A phenylalanine on a β-strand stood out among the acidic side chains on one face of the target, a DUF6894 domain-containing protein from the Rhizobium/Agrobacterium group.

Target sequence: MQTYFLHLNFLREYVVDTDGVELPDLEAAKIEARETIRELAAEYIKMGKPLTLWSIRICDADDRLLAEVASAEALHEVIAPVFNGPRGPDSHV

Starting binder, a 124-residue nanobody: EVQLVESGGGVVQPGRSLRLSCAASGFTFSDKAMHWVRQAPGKGLEWIGNINSKGNTNYNPSLKSLVTISRDDSTNTLYLQMNSLRAEDTAIYYCARGGRYASPEDFLVFIDSWGKGTLVTVSS

Predicted complex (target, then binder):
């Protein structure tokens, strides 16, 4: 277990994670970051507000950057299908 | 299961001070950031400030000189001290639980649980 700090990198604001989270490794921290992006996106969608979260920056206790998880990639996994339509990209007429 | 119960509201004269309390249950209080939010009659929600699990506070800049937020993790209680109360401080005051994030601009995004509110009326 190690403490990871998952900072929110908005286009106009940087929201610092002052408490951190205890996780077994960096891959678990990346998974947590992806889940956090999805949870925040759901709140912005519910409010009808634009989501401007660019990424989550994963740092250690010394504020060293260990990884950066892009919102676009975390959200693409869950949103992309609706942009392909009912038949999908491989459909034929 | 998460319960936040505010108390200490009532009618108070202008210029006086008032301390509100929020009793928390159903979660590990010491692990959570806690917020105060108010809503004046006919107005939207106004974020007052927060206190994180380490005791660090952030305040709405327009209210910073008038309010103090504190917590007692041994009694699971959040406090709001308000000084030099004015008629415009009349509002329903809500205790709220958040995760580890806080933002004055988008505070609603970071709040996951709300209390019922306590009414403060500042009146002669």
């Amino acid at each position: 277990m190690q403490t990871y700090f998952l900072h929110l990198n908005f286009l106009r604001e940087y929201v610092v994670d002052t408490d951190g989270v205890e996780l077994p490794d960096l891959e678990a921290a990346k998974i947590e970051a992806r889940e956090t992006i999805r949870e925040l996106a759901a709140e912005y969608i519910k409010m009808g507000k634009p989501l401007t979260l660019w990424s989550i920056r994963i740092c250690d206790a010394d504020d060293r950057l260990l990884a950066e998880v892009a919102s676009a990639e975390a959200l693409h996994e869950v949103i992309a299908p609706v942009f392909n339509g009912p038949r999908g990209p491989d459909s034929h007429v | 299961e998460v319960q936040l119960v505010e108390s200490g509201g009532g009618v108070v004269q202008p210029g006086r001070s008032l301390r509100l309390s929020c009793a928390a249950s159903g979660f590990t209080f010491s692990d959570k950031a806690m917020h105060w939010v108010r809503q004046a009659p006919g107005k939207g929600l106004e974020w007052i400030g927060n206190i994180n699990s380490k005791g660090n506070t952030n305040y709405n800049p327009s209210l910073k000189s008038l309010v103090t937020i504190s917590r007692d993790d041994s009694t699971n209680t959040l406090y709001l001290q308000m000084n030099s109360l004015r008629a415009e401080d009349t509002a329903i005051y809500y205790c709220a639980r958040g995760g580890r994030y806080a933002s004055p601009e988008d505070f609603l995004v970071f709040i996951d649980s709300w209390g019922k509110g306590t009414l403060v009326t500042v009146s002669s």

Every structure and binding effect here was computed, not measured. Residues are numbered sequentially along each chain, not by an antibody scheme. All changes were to the binder, and each variant was built on and compared with the baseline, the best design up to that point.

The first variant changed tyrosine 101 to threonine and aspartate 106 to glutamate, both in the CDR3 loop. Their original contacts were unknown, because the starting design could not be placed reliably on the target. The prediction flagged a possible affinity loss. This variant had no dependable pose either, so contacts could not explain the result.

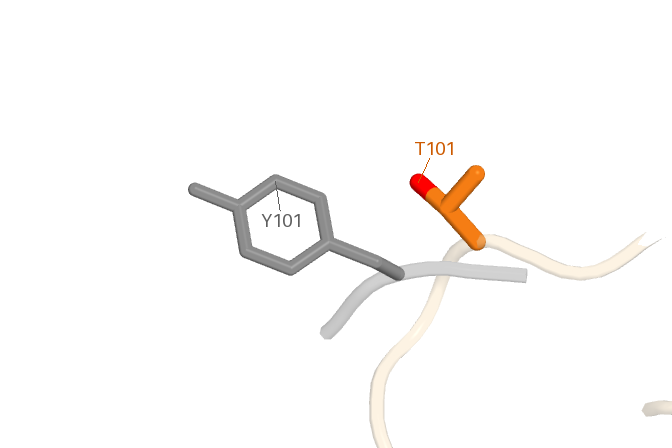
Tyrosine 101 (gray, overlaid on the new pose) to threonine (orange), with no target residue (blue in other close-ups) near enough to draw. These views use one predicted model apiece and draw its polar contacts as dashes; the discussion ignores those that don't recur across predictions.

Tyrosine 101 to phenylalanine came next, with valine 109 to leucine, also in CDR3 and without known partners. This variant was predicted to be a worse binder than the baseline. Its placement remained uncertain, leaving the roles of the missing hydroxyl and the longer side chain unclear.

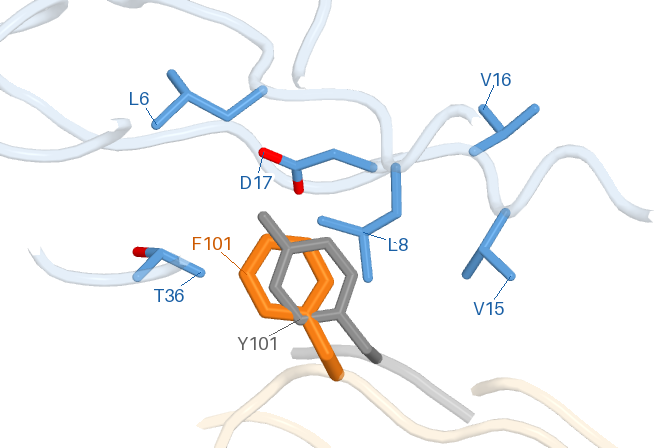
Tyrosine 101 to phenylalanine, with target Leu6, Leu8, Val15 and Asp17.

Asparagine 58 to lysine in CDR2 was paired with proline 104 to glutamate in CDR3, again at positions with unknown contacts. Together they enhanced predicted affinity, and both were carried forward. A credible pose emerged, with binder Lys58 forming a salt bridge to target Glu13 and binder Glu104 making a backbone hydrogen bond to the same residue. A positive charge may have suited this acidic surface, and replacing proline freed a backbone NH.

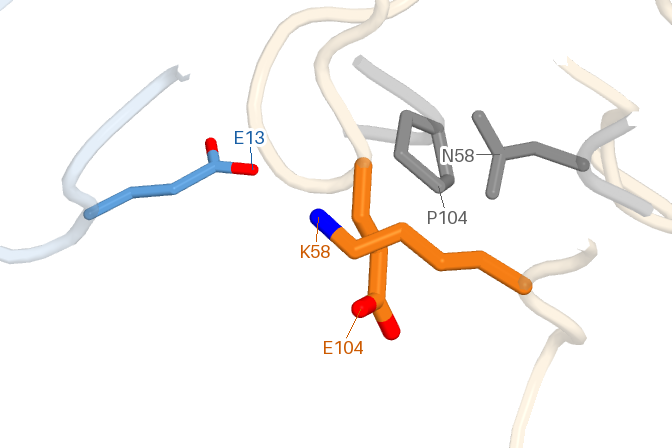
Proline 104 to glutamate and asparagine 58 to lysine, with target Glu13.

Asparagine 52 to aspartate altered a CDR2 residue that grazed target Thr18, while serine 103 to histidine replaced a CDR3 hydrogen-bond partner of target Glu13. What came of them was a steep decline in predicted binding. The pose became unreliable, perhaps because another carboxylate faced an acidic surface or because histidine could not fit where serine had.

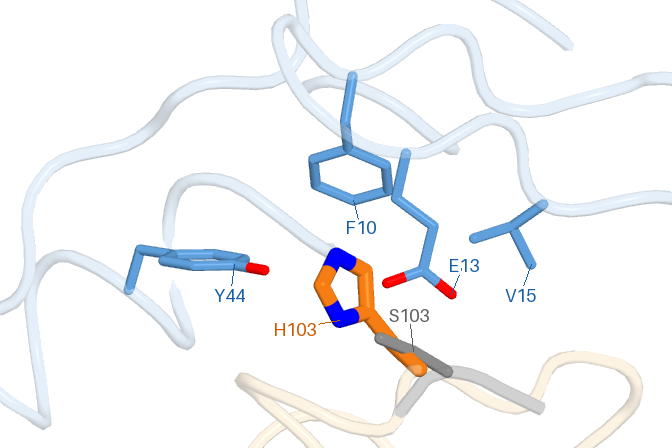
Serine 103 to histidine, with target Phe10, Glu13, Val15 and Tyr44.

Asparagine 52 to glycine revisited the residue beside target Thr18, alongside glycine 99 to leucine at a CDR3 position with no lasting contact. The prediction flagged a large possible affinity gain, and this variant became the baseline. Binder Leu99 settled against target Leu40, plausibly burying hydrophobic surface, while Gly52 skimmed target Asp19.

CDR2 regrouped around that aspartate: binder Lys54 hydrogen-bonded to its backbone, Asn56 rested against it and Lys58 formed a salt bridge, although Ser53 lost its hydrogen bond there. Binder Lys58 and Glu104 both released target Glu13. Glycine may have made room for this arrangement, but neither change was tested alone.

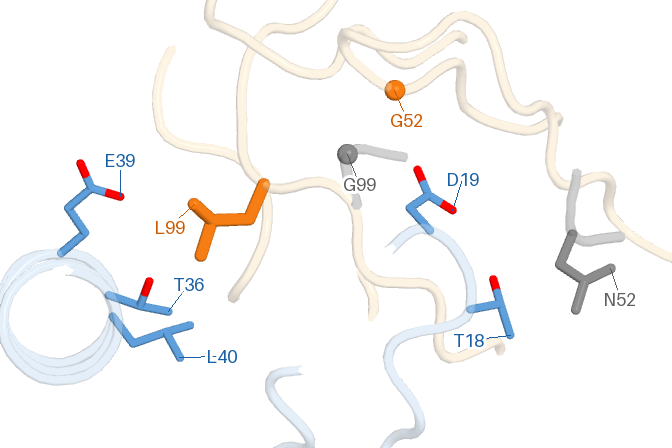
Glycine 99 to leucine and asparagine 52 to glycine, with target Thr18, Asp19 and Leu40.

Lysine 32 to glutamate reversed the charge of a CDR1 residue salt-bridged to target Glu39, and leucine 108 to isoleucine reshaped a CDR3 residue that brushed target Met47. The variant was modelled as a far worse binder than the baseline. Binder Ile108 lay against Met47, but Glu32 found no stable partner and Lys54 lost its bond to target Asp19. Turning an attraction into a likely repulsion probably outweighed the added packing.

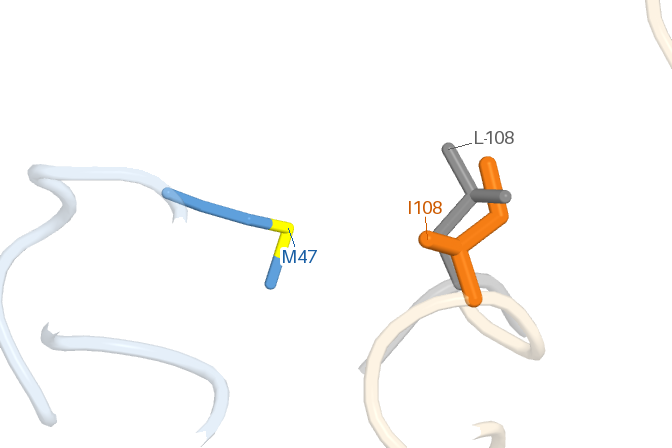
Leucine 108 to isoleucine, with target Met47.

Leucine 99 to asparagine and valine 109 to phenylalanine replaced side chains resting on target Leu40 and Tyr44, respectively. These changes sharply reduced computed affinity. Binder Phe109 reached target Glu43, Tyr44, Met47 and Lys49, but Asn99 held no steady contact. The pose shifted, drawing binder Asn56 and Lys58 off target Asp19. New polar bonds elsewhere apparently could not make up for those losses.

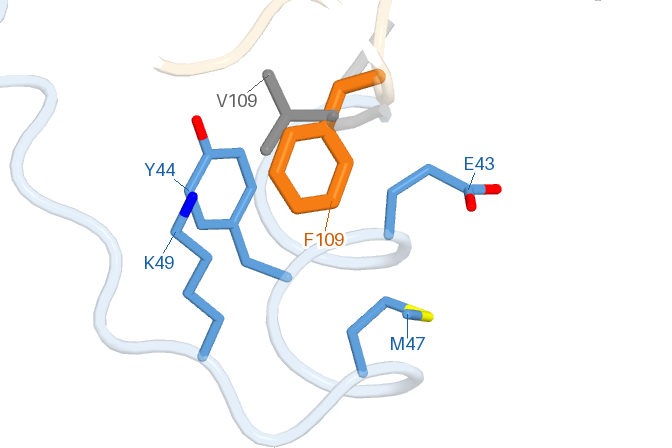
Valine 109 to phenylalanine, with target Glu43, Tyr44, Met47 and Lys49.

Leucine 99 to isoleucine and leucine 108 to tyrosine altered the contact with target Leu40 and the light touch on target Met47. Introducing them brought a large decline in expected binding. No trustworthy pose remained to show why, though isoleucine's branching near the backbone or tyrosine's bulk may have fitted poorly.

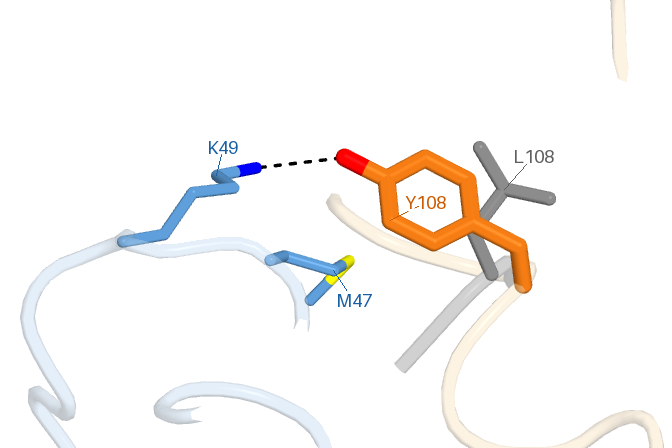
Leucine 108 to tyrosine, with target Met47 and Lys49.

Glycine 52 to asparagine restored the original residue near target Asp19, while leucine 99 to asparagine replaced the partner of target Leu40. A large possible affinity loss was flagged in the prediction. The binder could no longer be placed with confidence, consistent with a need for space at position 52, a hydrophobic side chain at 99, or both.

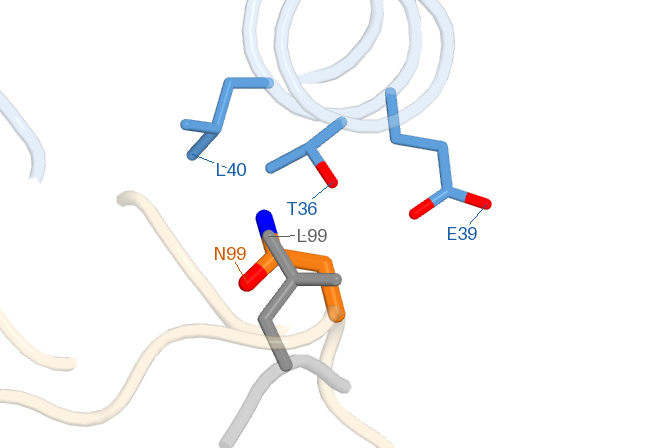
Leucine 99 to asparagine, overlaid on the earlier pose, with target Thr36, Glu39 and Leu40.

Lysine 54 to methionine changed a CDR2 residue bonded to the backbone of target Asp19, and leucine 99 to tryptophan enlarged the one on target Leu40. This was a much worse predicted binder than the baseline. Binder Met54 touched Asp19 without the hydrogen bond, Trp99 spread over target Thr36, Glu39 and Leu40, and Asp106 gained a hydrogen bond to target Tyr44. The broader contact may not have repaid the lost charge or the cost of accommodating an indole.

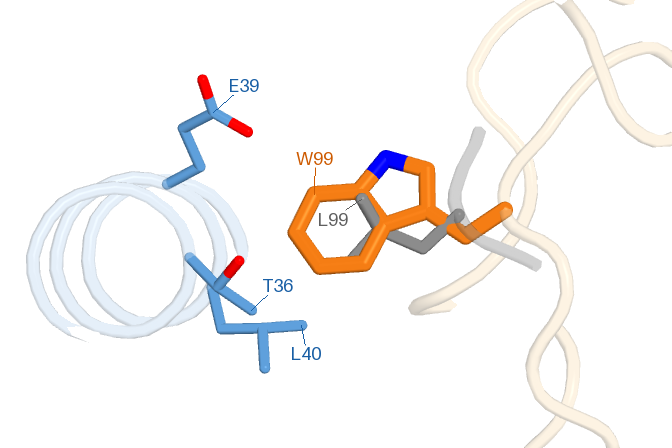
Leucine 99 to tryptophan, with target Thr36, Glu39 and Leu40.

Aspartate 106 to tryptophan and aspartate 112 to leucine removed two CDR3 charges, the first paired with target Lys49 and the second close to the like-charged target Glu43. The changes greatly reduced predicted affinity. Binder Trp106 leaned on and hydrogen-bonded to target Glu13, and Leu112 met target Glu39 and Glu43, but binder Phe110 left target Leu40. Covering carboxylates with greasy groups while giving up hydrophobic packing was probably a poor exchange.

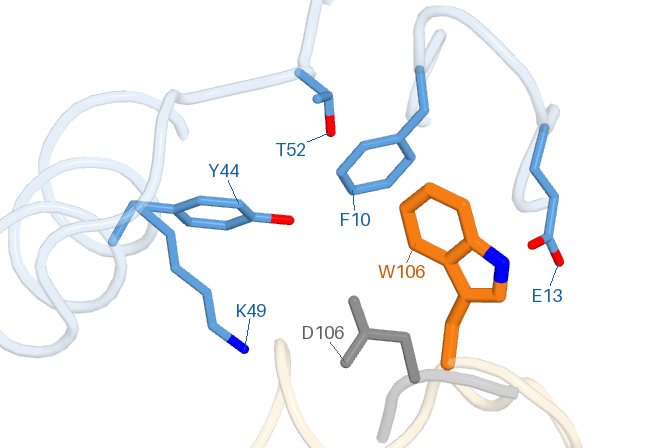
Aspartate 106 to tryptophan, with target Phe10, Glu13, Tyr44 and Lys49.

Glutamate 104 to valine changed a residue by now without a steady partner, and valine 109 to lysine changed one lying against target Tyr44. The result was an improvement in predicted binding, and both were kept. Binder Val104 remained unengaged, whereas Lys109 lay along target Phe10 and Tyr44 and formed a salt bridge with target Glu13.

Lysine plausibly suited this spot by offering its methylenes to the rings and its charged tip to the acid, though removing the negative charge at 104 may also have helped. Binder Asp106 gave up target Lys49 and replaced binder Glu105 as the acid near Glu13.

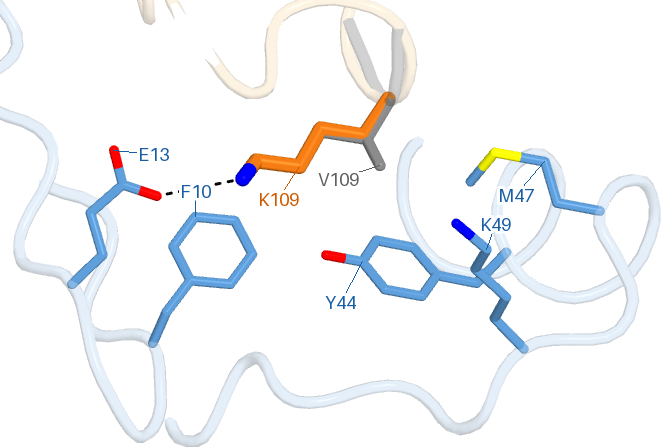
Valine 109 to lysine, with target Phe10, Glu13 and Tyr44.

Leucine 99 to arginine and lysine 109 to arginine replaced the partners of target Leu40 and of the Phe10, Glu13 and Tyr44 cluster. The calculation flagged a large possible affinity loss. Binder Arg109 kept lysine's partners, while Arg99 retained Leu40 and bonded to target Thr36 and Glu39. However, binder Lys32 lost Glu39 and Ser103 lost Glu13, suggesting that the arginines displaced existing interactions.

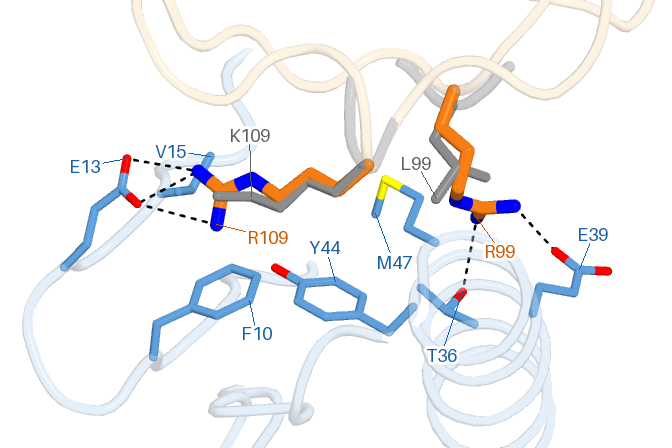
Lysine 109 to arginine and leucine 99 to arginine, with target Phe10, Glu13, Thr36, Glu39 and Tyr44.

Lysine 32 to asparagine, at the salt bridge to target Glu39, accompanied tyrosine 101 to tryptophan. The tyrosine had hydrogen-bonded to the backbone of target Leu6 and nestled against target Leu8, Val15 and Asp17. The variant was expected to bind far worse than the baseline. Binder Trp101 kept those contacts and reached target Thr36, but Asn32 was idle, and binder Lys54 and Lys58 lost their bonds in the target's Asp19 and Glu22 patch. The missing salt bridges probably mattered more than the extra packing.

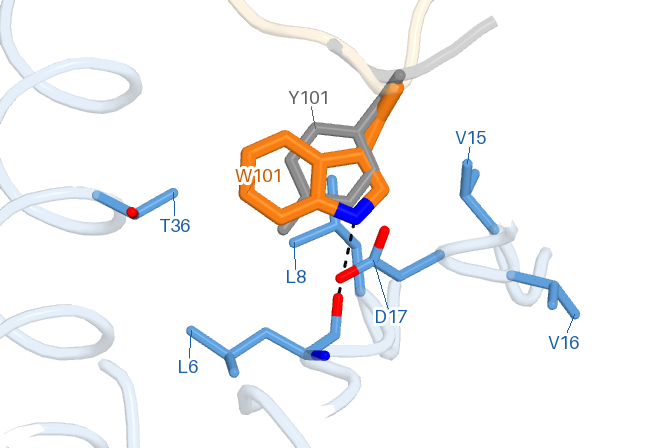
Tyrosine 101 to tryptophan, with target Leu6, Leu8, Val15, Asp17 and Thr36.

Alanine 102 to serine modified a CDR3 residue just touching target Val15, and lysine 109 to glutamate reversed the charge paired with target Glu13. The pair strongly reduced modelled affinity. Binder Ser102 remained peripheral. Binder Glu109 touched and hydrogen-bonded to target Tyr44 but lost Phe10 and Glu13, and binder Ser103 also let go of Glu13. Repulsion between the glutamates was a likely contributor.

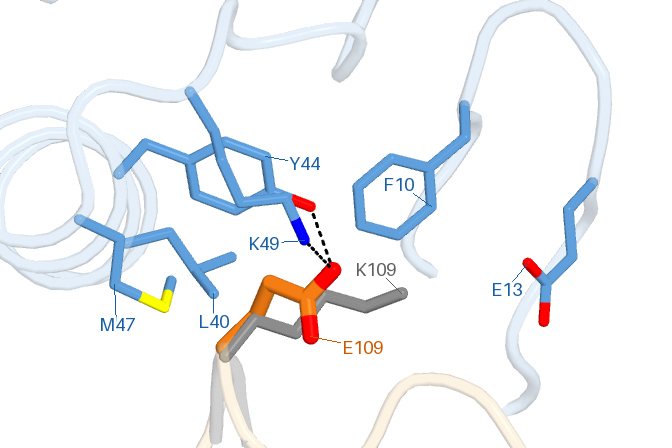
Lysine 109 to glutamate, with target Phe10, Glu13 and Tyr44.

Lysine 32 to histidine replaced the partner of target Glu39, while phenylalanine 110 to methionine replaced a CDR3 ring seated among target Leu8, Phe10, Val15 and Leu40. What followed was a large decline in predicted binding. The pose was too uncertain to interpret, although histidine is mostly uncharged and methionine lacks a flat aromatic face.

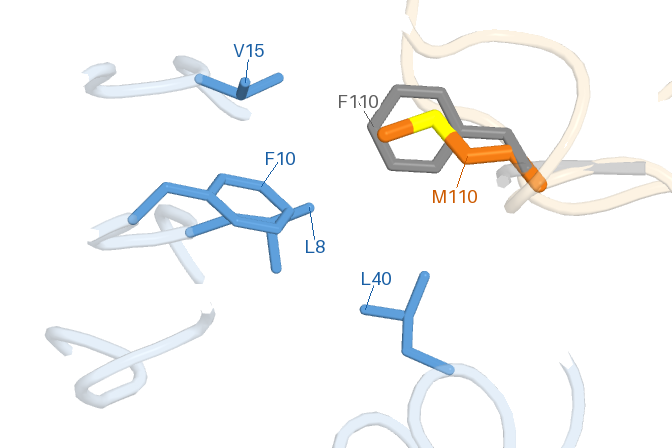
Phenylalanine 110 to methionine, with target Leu8, Phe10, Val15 and Leu40.

The best design overall combined asparagine 52 to glycine, asparagine 58 to lysine, glycine 99 to leucine, proline 104 to valine and valine 109 to lysine. It had a confidently modelled interface and was predicted to bind far better than the start.

Final sequence: EVQLVESGGGVVQPGRSLRLSCAASGFTFSDKAMHWVRQAPGKGLEWIGNIGSKGNTKYNPSLKSLVTISRDDSTNTLYLQMNSLRAEDTAIYYCARGLRYASVEDFLKFIDSWGKGTLVTVSS

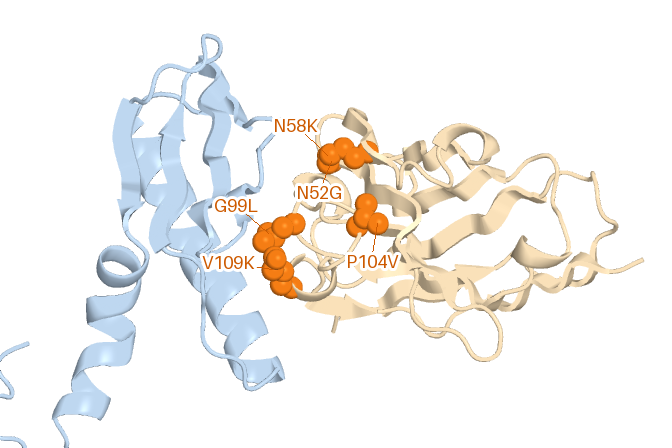
The final complex, with the target pale blue, the binder pale orange and side chains that differ from the start as orange spheres.

The predictions favored a hydrophobic CDR3 center surrounded by positive charge. Binder Leu99 and Phe110 shared target Leu40, while Phe110 and Tyr101 covered target Leu8 and Val15. Around them, binder Lys32 paired with target Glu39, Lys54 with target Glu22, Lys58 with target Asp19 and Arg100 with target Asp17. Binder Lys109 and the small, polar Ser103 held target Glu13, and glycine at 52 may have given CDR2 room.

They disfavored variants that removed these lysines, put acids at binder positions 32, 52 or 109, or replaced Leu99, even with isoleucine. Bulkier residues often gained contacts locally while others were lost elsewhere. Because changes always came in pairs, these preferences remained inferences, but they pointed toward well-fitting nonpolar side chains over the target's hydrophobic patch and basic partners for the acids around it.